# A nanobody at the surface of trans-aconitate 2-methyltransferase

The starting design was a nanobody modelled against trans-aconitate 2-methyltransferase, which it met mainly through its CDR2 and CDR3 loops. All structures and outcomes described here were computed predictions, not measurements.

Target: MNIYNPIDLLFGGMEKLGPGGNVHTLHLLRLLPKQQFRVIVDAGCGVGRQTMVLAKELGTLVHAVDSHEAFLNDLTQRAKEARIEHLVQTHCMDMKDIPDVFQHIDLLWSEGAAYNIGFSNALTIWASAINPDGFAVVSELSWLREQVPNAVREFFQSGYPDMQSIQQNLAVAENAGYRVLTTYTLPKEAWVEGYYDVLEPRAKALIDHPDSSVRDFAVETVKEIEIFRCSEDSYGYVFYVLQRT

Starting nanobody: QVQLVESGGGLVQAGGSLRLSCAASGLTLEDYIVAWFRRAPGKEREFVAAIRSGVGSTYYADSVKGRFTISRDHAKNTVSLQMNSLRPEDTAVYYCAANKDFRPFRYKLVAYYDYWGQGTRVTVSA

Modelled complex:
């Protein structure tokens, strides 16, 4: 019997489960030097918020890849409700296997997913499936500057020591066979609106919960939000806009 | 049916070593983040170590860094925990856990993991 599920208690009913938003996906699309693509893949699409934006804006079939069949079923249903099911095709597979299924990709999109297989590893793997001069837009948590408050540095060293600077990630992308066109750092509003502003009061209400698994999850959530507020712009969610060379 | 089975527990003197193993059936560990947790008598489960099996990245609780090493064997579909320089405070039931997705920070929390083994007992005598 699962009486206490901290994920459901904290995130249940939320429309947004991470930083981002449709306006930012649209902005990123407009940073690309062209707006017409034959083969489009959304890698690690989740429930496909950005998939829907891509499909509507580009008016071309988007191949949505995720390993969670339930997420893909949700996406398919929402595409039907929006009358764009002909522009979305789902693929239940691991996104590391994209080169086994897709050839000649013109645009590869990945929001909030590459870290699952590692930013460097993802870019290296996907390069073989992307056409020469094709594009990739991939997000990754990144250090924005060298001066990092001690509390922030310690928090990330404890929980995500893999995190690299923008400059390191630019080098990673170049070494993986891409030219860097630009980067886009999500503004602070993309972290707060519909995400932290919903999550924080829920987490604070659970910080004294009798179940330790709920309490620990809530405490970690409150700490994450406090770190964000004292970050002094030292870290952010950065989109790397790339072209395969 | 998904099943995680721990082995390798036992009685060892302080300063000694043990190697725990977690064997999986019904899932391919290469696609998972796999962690070891432990529960000392009268305490809650606490994070020990994790490995992102596909990528190979490893993470350790401060209390075990430098003494414990987590590793994987894709051919055997197992994850192991080499425990060196054992101390009496390492006495606990050790649990293997797995989750499909990696999430920074959250992987250290018990509620993050969908699959659990039944545990293997480690006793470190003074």

Numbering runs sequentially along each chain, without an antibody scheme. In the binder's CDR2, Arg52 and Tyr59 converged on target Asp162. In CDR3, Phe102 and Pro104 lay against target Tyr115 and Tyr160, while Arg106, Leu109 and Ala111 gathered around Phe217 on a target helix.

## CDR2 and the neighbouring loops

In the first step, G54F seemed to help predicted binding, and it was carried forward. Binder Gly54 had made no lasting contact, whereas the new ring rested against target Lys96, Ile117, Asn121 and Ile125. It probably buried a partly hydrophobic patch that glycine had left uncovered.

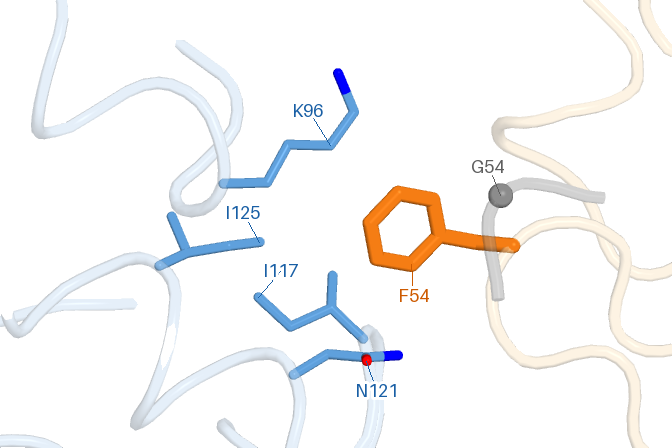
G54F beside target Lys96, Ile117, Asn121 and Ile125, with the old residue gray, the new one orange and the target's residues blue. Each close-up shows one of several predicted models, with close polar atoms joined by dashes; the text follows the consensus of the predictions, so the two can differ.

Pairing F54M with F105S in CDR3 left the modelled hold about as it was, so the G54F design stayed. Methionine retained target Lys96 and Ile117 but not Asn121 or Ile125. Serine lost target Phe156 and Tyr160, kept the backbone hydrogen bond to Gly159 and added a bond to Glu220, which may have offset the lost packing.

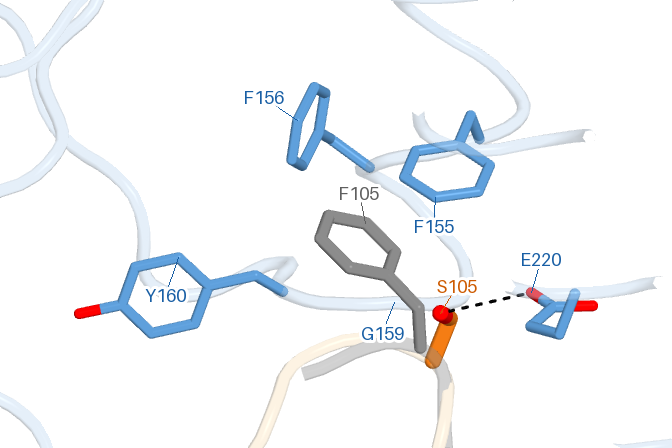
F105S with target Phe155, Phe156, Gly159, Tyr160 and Glu220.

D31R in CDR1 with D101E in CDR3 was predicted to bind about as potently as the best design so far, and was not kept. Arg31 replaced a like-charge encounter with target Asp94 by a salt bridge, but gave up the bridge to target Lys96, and binder Lys100 lost its own to Asp94. Glu101 touched target His68 without the former hydrogen bond. These exchanges may have cancelled out.

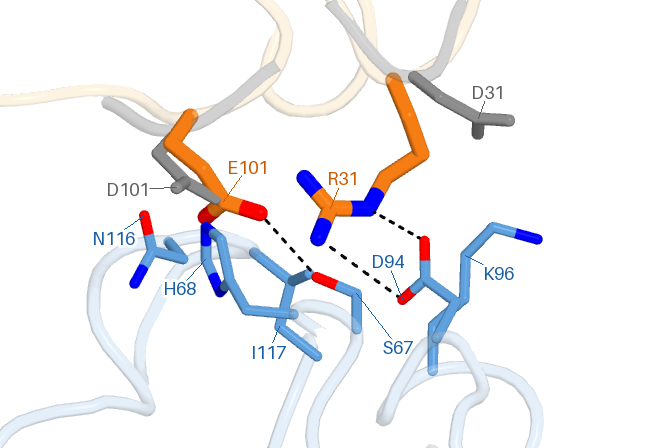
D31R and D101E with target Ser67, His68, Asp94, Lys96, Asn116 and Ile117.

R103S, in CDR3, underperformed the best design so far in the prediction and was dropped. The arginine had only grazed target Phe11, and serine made a backbone hydrogen bond to target Tyr115. The cost perhaps lay elsewhere, since binder Arg52 lost both its bond to the Tyr115 backbone and its salt bridge to target Asp162.

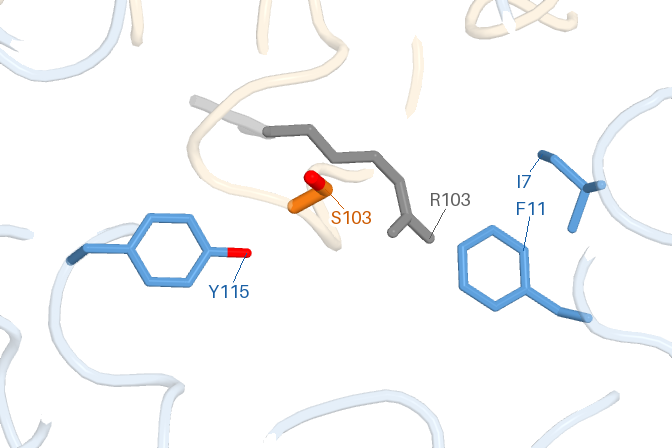
R103S with target Ile7, Phe11 and Tyr115.

## The target surfaces around Phe217 and Ile117

The R106H variant was expected to bind about as well as the best design so far, and did not replace it. Histidine stayed against target Phe217 and Glu220 but lacked arginine's hydrogen bond to Thr221 and salt bridge to Glu224. Those links apparently brought little net benefit, as often happens where water competes for polar groups.

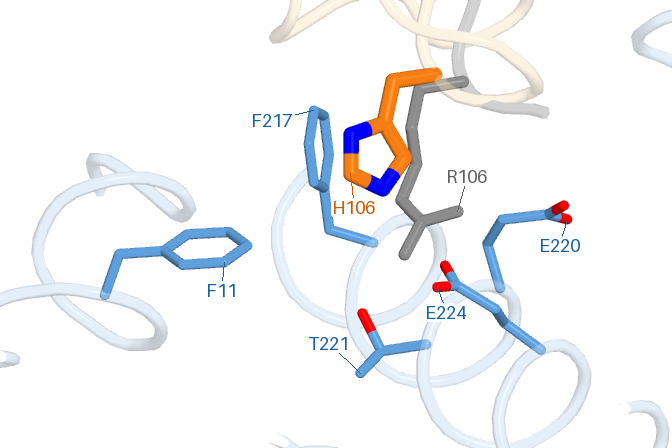
R106H with target Phe11, Phe217, Glu220, Thr221 and Glu224.

Back in CDR2, F54D appeared to hurt modelled binding, so Phe54 remained. Aspartate touched only target Lys96, and the neighbouring binder Val55 also came away from target Ile117. Despite the nearby lysine, the patch seemed to favor nonpolar bulk over a short, complementary charge.

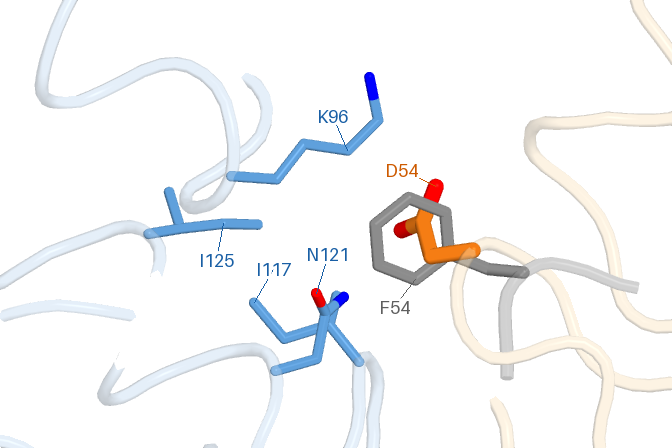
F54D with target Lys96, Ile117, Asn121 and Ile125.

R106F left the predicted hold tighter and joined G54F in the best design so far. Like histidine, phenylalanine kept target Phe217 and Glu220 and gave up the polar links, but it also reached target Ile7 and Phe11. Spanning these hydrophobic residues probably explained the gain, although binder Arg103 also acquired a hydrogen bond to target Tyr195.

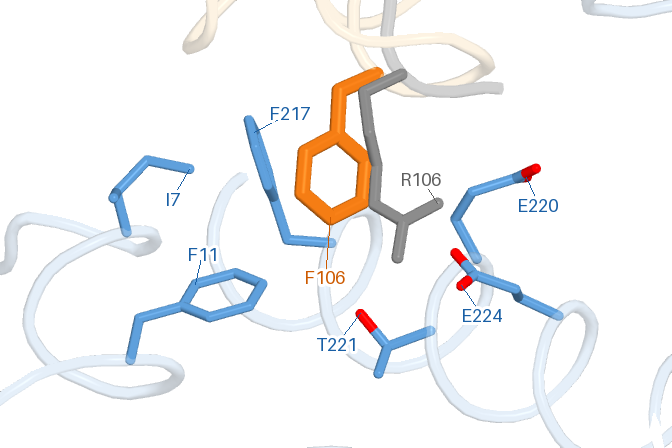
R106F with target Ile7, Phe11, Phe217, Glu220, Thr221 and Glu224.

F106Y rendered the binder about equally potent in the model, and Phe106 was retained. Tyrosine lost target Ile7 but hydrogen-bonded to Thr221 while still meeting Phe11, Phe217 and Glu220. An aromatic ring reaching both target phenylalanines seemed to be the useful common feature.

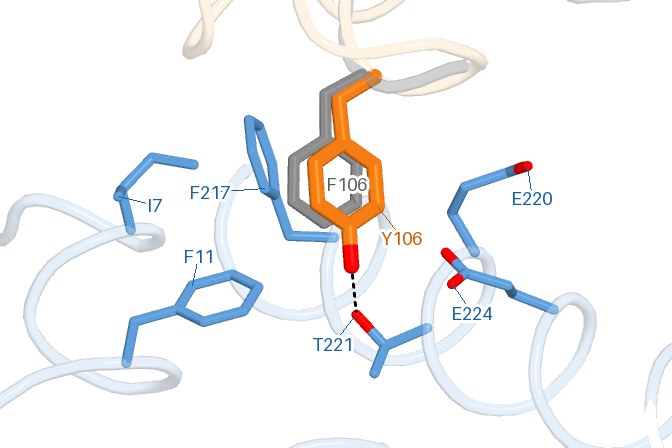
F106Y with target Ile7, Phe11, Phe217, Glu220, Thr221 and Glu224.

## The target loops at Asp162 and His68

The combination of Y59R and F105L fell short of the best design so far in predicted binding and was set aside. Arg59 bonded to the backbone of target Gly159 but lost tyrosine's contacts with Asp162. Leu105 kept target Phe155 and Glu220 and gained Glu224, while leaving Phe156, Gly159 and Tyr160. Serine at 105 had been tolerated in an earlier pair, which cast some suspicion on Y59R, but neither edit was tested alone.

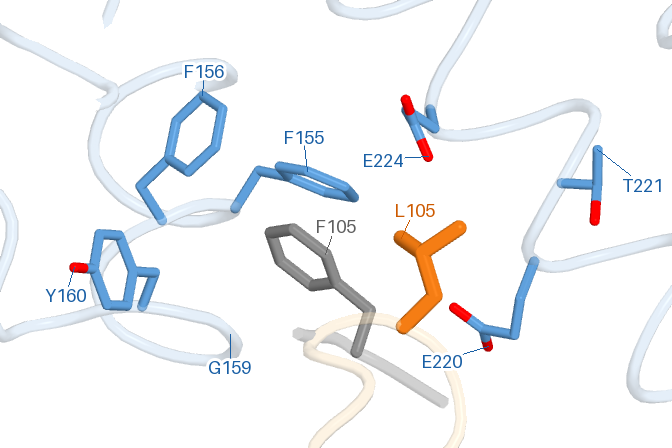
F105L with target Phe155, Phe156, Gly159, Tyr160, Glu220, Thr221 and Glu224.

The variant carrying D101N and F106L was predicted to bind less avidly than the best design so far, and was discarded. Asn101 preserved the hydrogen bond to target His68, though not the packing. Leu106 met target Phe217 and Glu220 but no longer Ile7 or Phe11. This fitted a need for aromatic reach at 106, without excluding a cost from D101N.

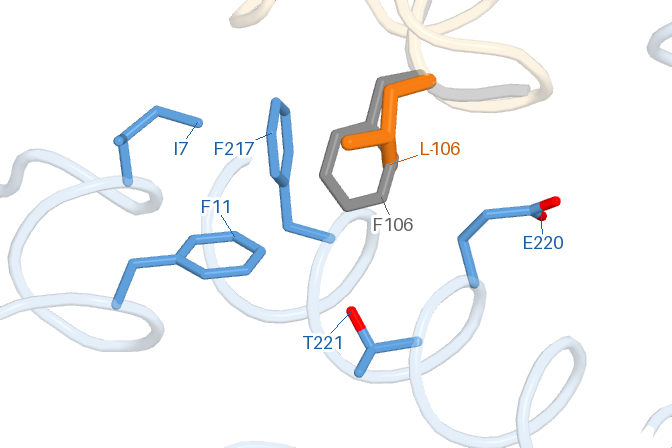
F106L with target Ile7, Phe11, Phe217, Glu220 and Thr221.

In the next step, R52T seemed to hurt computed binding severely, and was rejected. Binder Arg52 had hydrogen-bonded to the backbone of target Tyr115 and Asn116 and formed a salt bridge with Asp162. The short, uncharged threonine found no stable partner. Binder Phe54 and Val55 also lost target Ile117, suggesting that the arginine helped seat the surrounding loop.

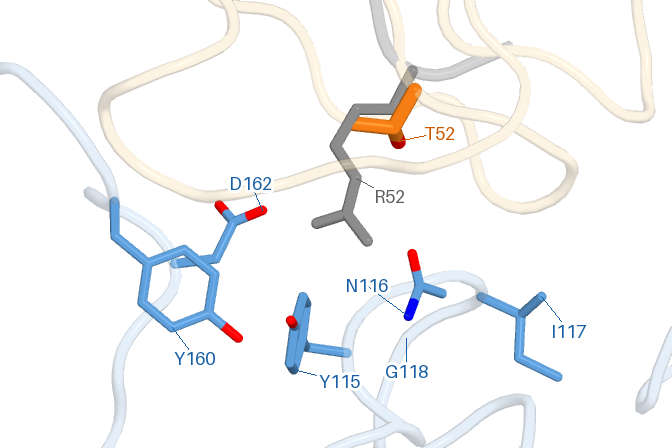
R52T with target Tyr115, Asn116, Ile117, Gly118, Tyr160 and Asp162.

D101Y with Y107H, both in CDR3, left the modelled hold looser, and neither was kept. Tyr101 still lay against target His68 but hydrogen-bonded to Ser67 instead. His107 touched target Gly159 without tyrosine's bond to its backbone. Binder Tyr59 also lost target Asp162, so the penalty may have been spread across several sites.

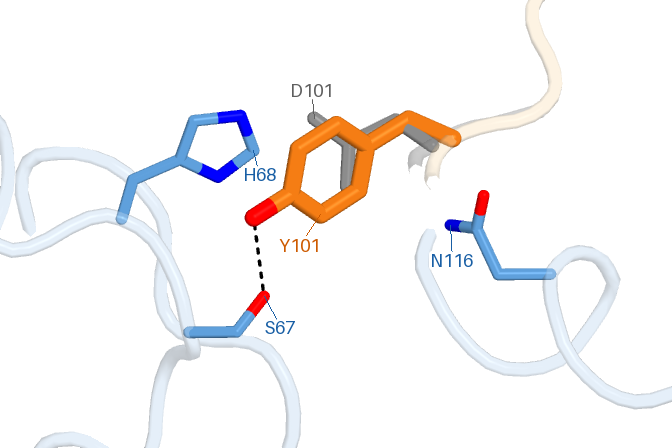
D101Y with target Ser67, His68 and Asn116.

## CDR3 along the target helix at Ser213

L109N was predicted to make the binder less potent than the best design so far, so leucine stayed. It had rested against target Asp216 and Phe217. Asparagine kept Phe217 and bonded to the backbone of target Ser213, but left Asp216. The new bond probably did not repay the loss of nonpolar cover on this helix.

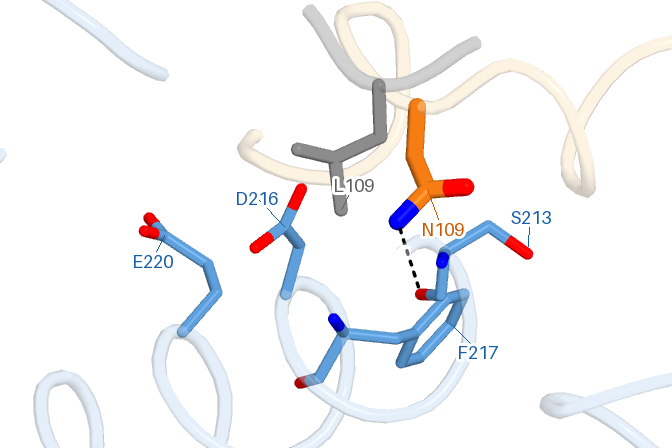
L109N with target Ser213, Asp216, Phe217 and Glu220.

A111G with Y112F outperformed the best design so far in the prediction, and both were adopted. Binder Ala111 and Tyr112 had each leaned on target Phe217. Their replacements only brushed it, with Gly111 also skimming target Ser213. Binder Phe105 regained a backbone bond to target Gly159 that had disappeared with R106F, while binder Arg52 lost its bond to target Asn116. These contacts did not clearly explain the gain, and neither edit could be credited alone.

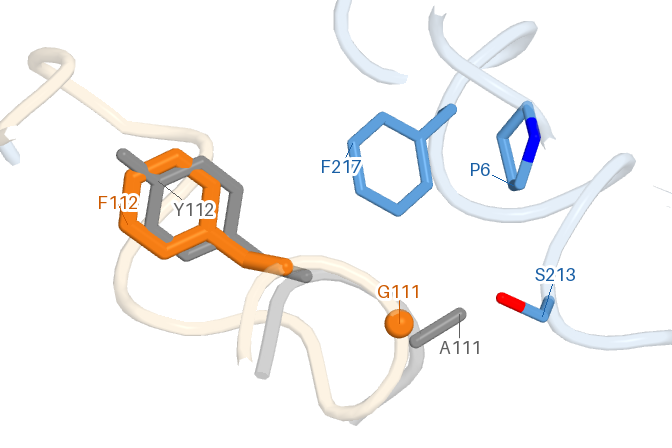
A111G and Y112F with target Pro6, Ser213 and Phe217.

## The interface as a whole

The best design overall carried G54F, R106F, A111G and Y112F, and was predicted to bind far better than the starting nanobody.

Final nanobody: QVQLVESGGGLVQAGGSLRLSCAASGLTLEDYIVAWFRRAPGKEREFVAAIRSFVGSTYYADSVKGRFTISRDHAKNTVSLQMNSLRPEDTAVYYCAANKDFRPFFYKLVGFYDYWGQGTRVTVSA

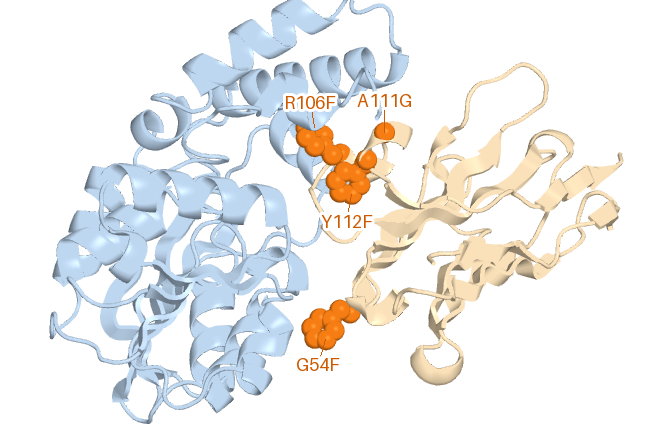
The final complex, with the target pale blue, the binder pale orange and the side chains that differ from the start as orange spheres.

The predictions favored a polar anchor combined with cover for two hydrophobic patches. The anchor was binder Arg52, whose long, positive side chain joined target Asp162 to the Tyr115 backbone, with binder Tyr59 alongside. Binder position 54 called for a large nonpolar residue over target Ile117: phenylalanine served, and methionine was tolerated in a paired edit. Position 106 did best with phenylalanine or tyrosine, spanning target Phe11 and Phe217. Elsewhere in the binder, arginine was preferred to serine at 103, leucine to asparagine at 109, and Gly111 and Phe112 were favored as a pair.

The predictions argued most strongly against trading Arg52 for a short, neutral residue, and also against an acidic residue at 54. They gave no reason to sacrifice hydrophobic cover for an extra hydrogen bond or salt bridge.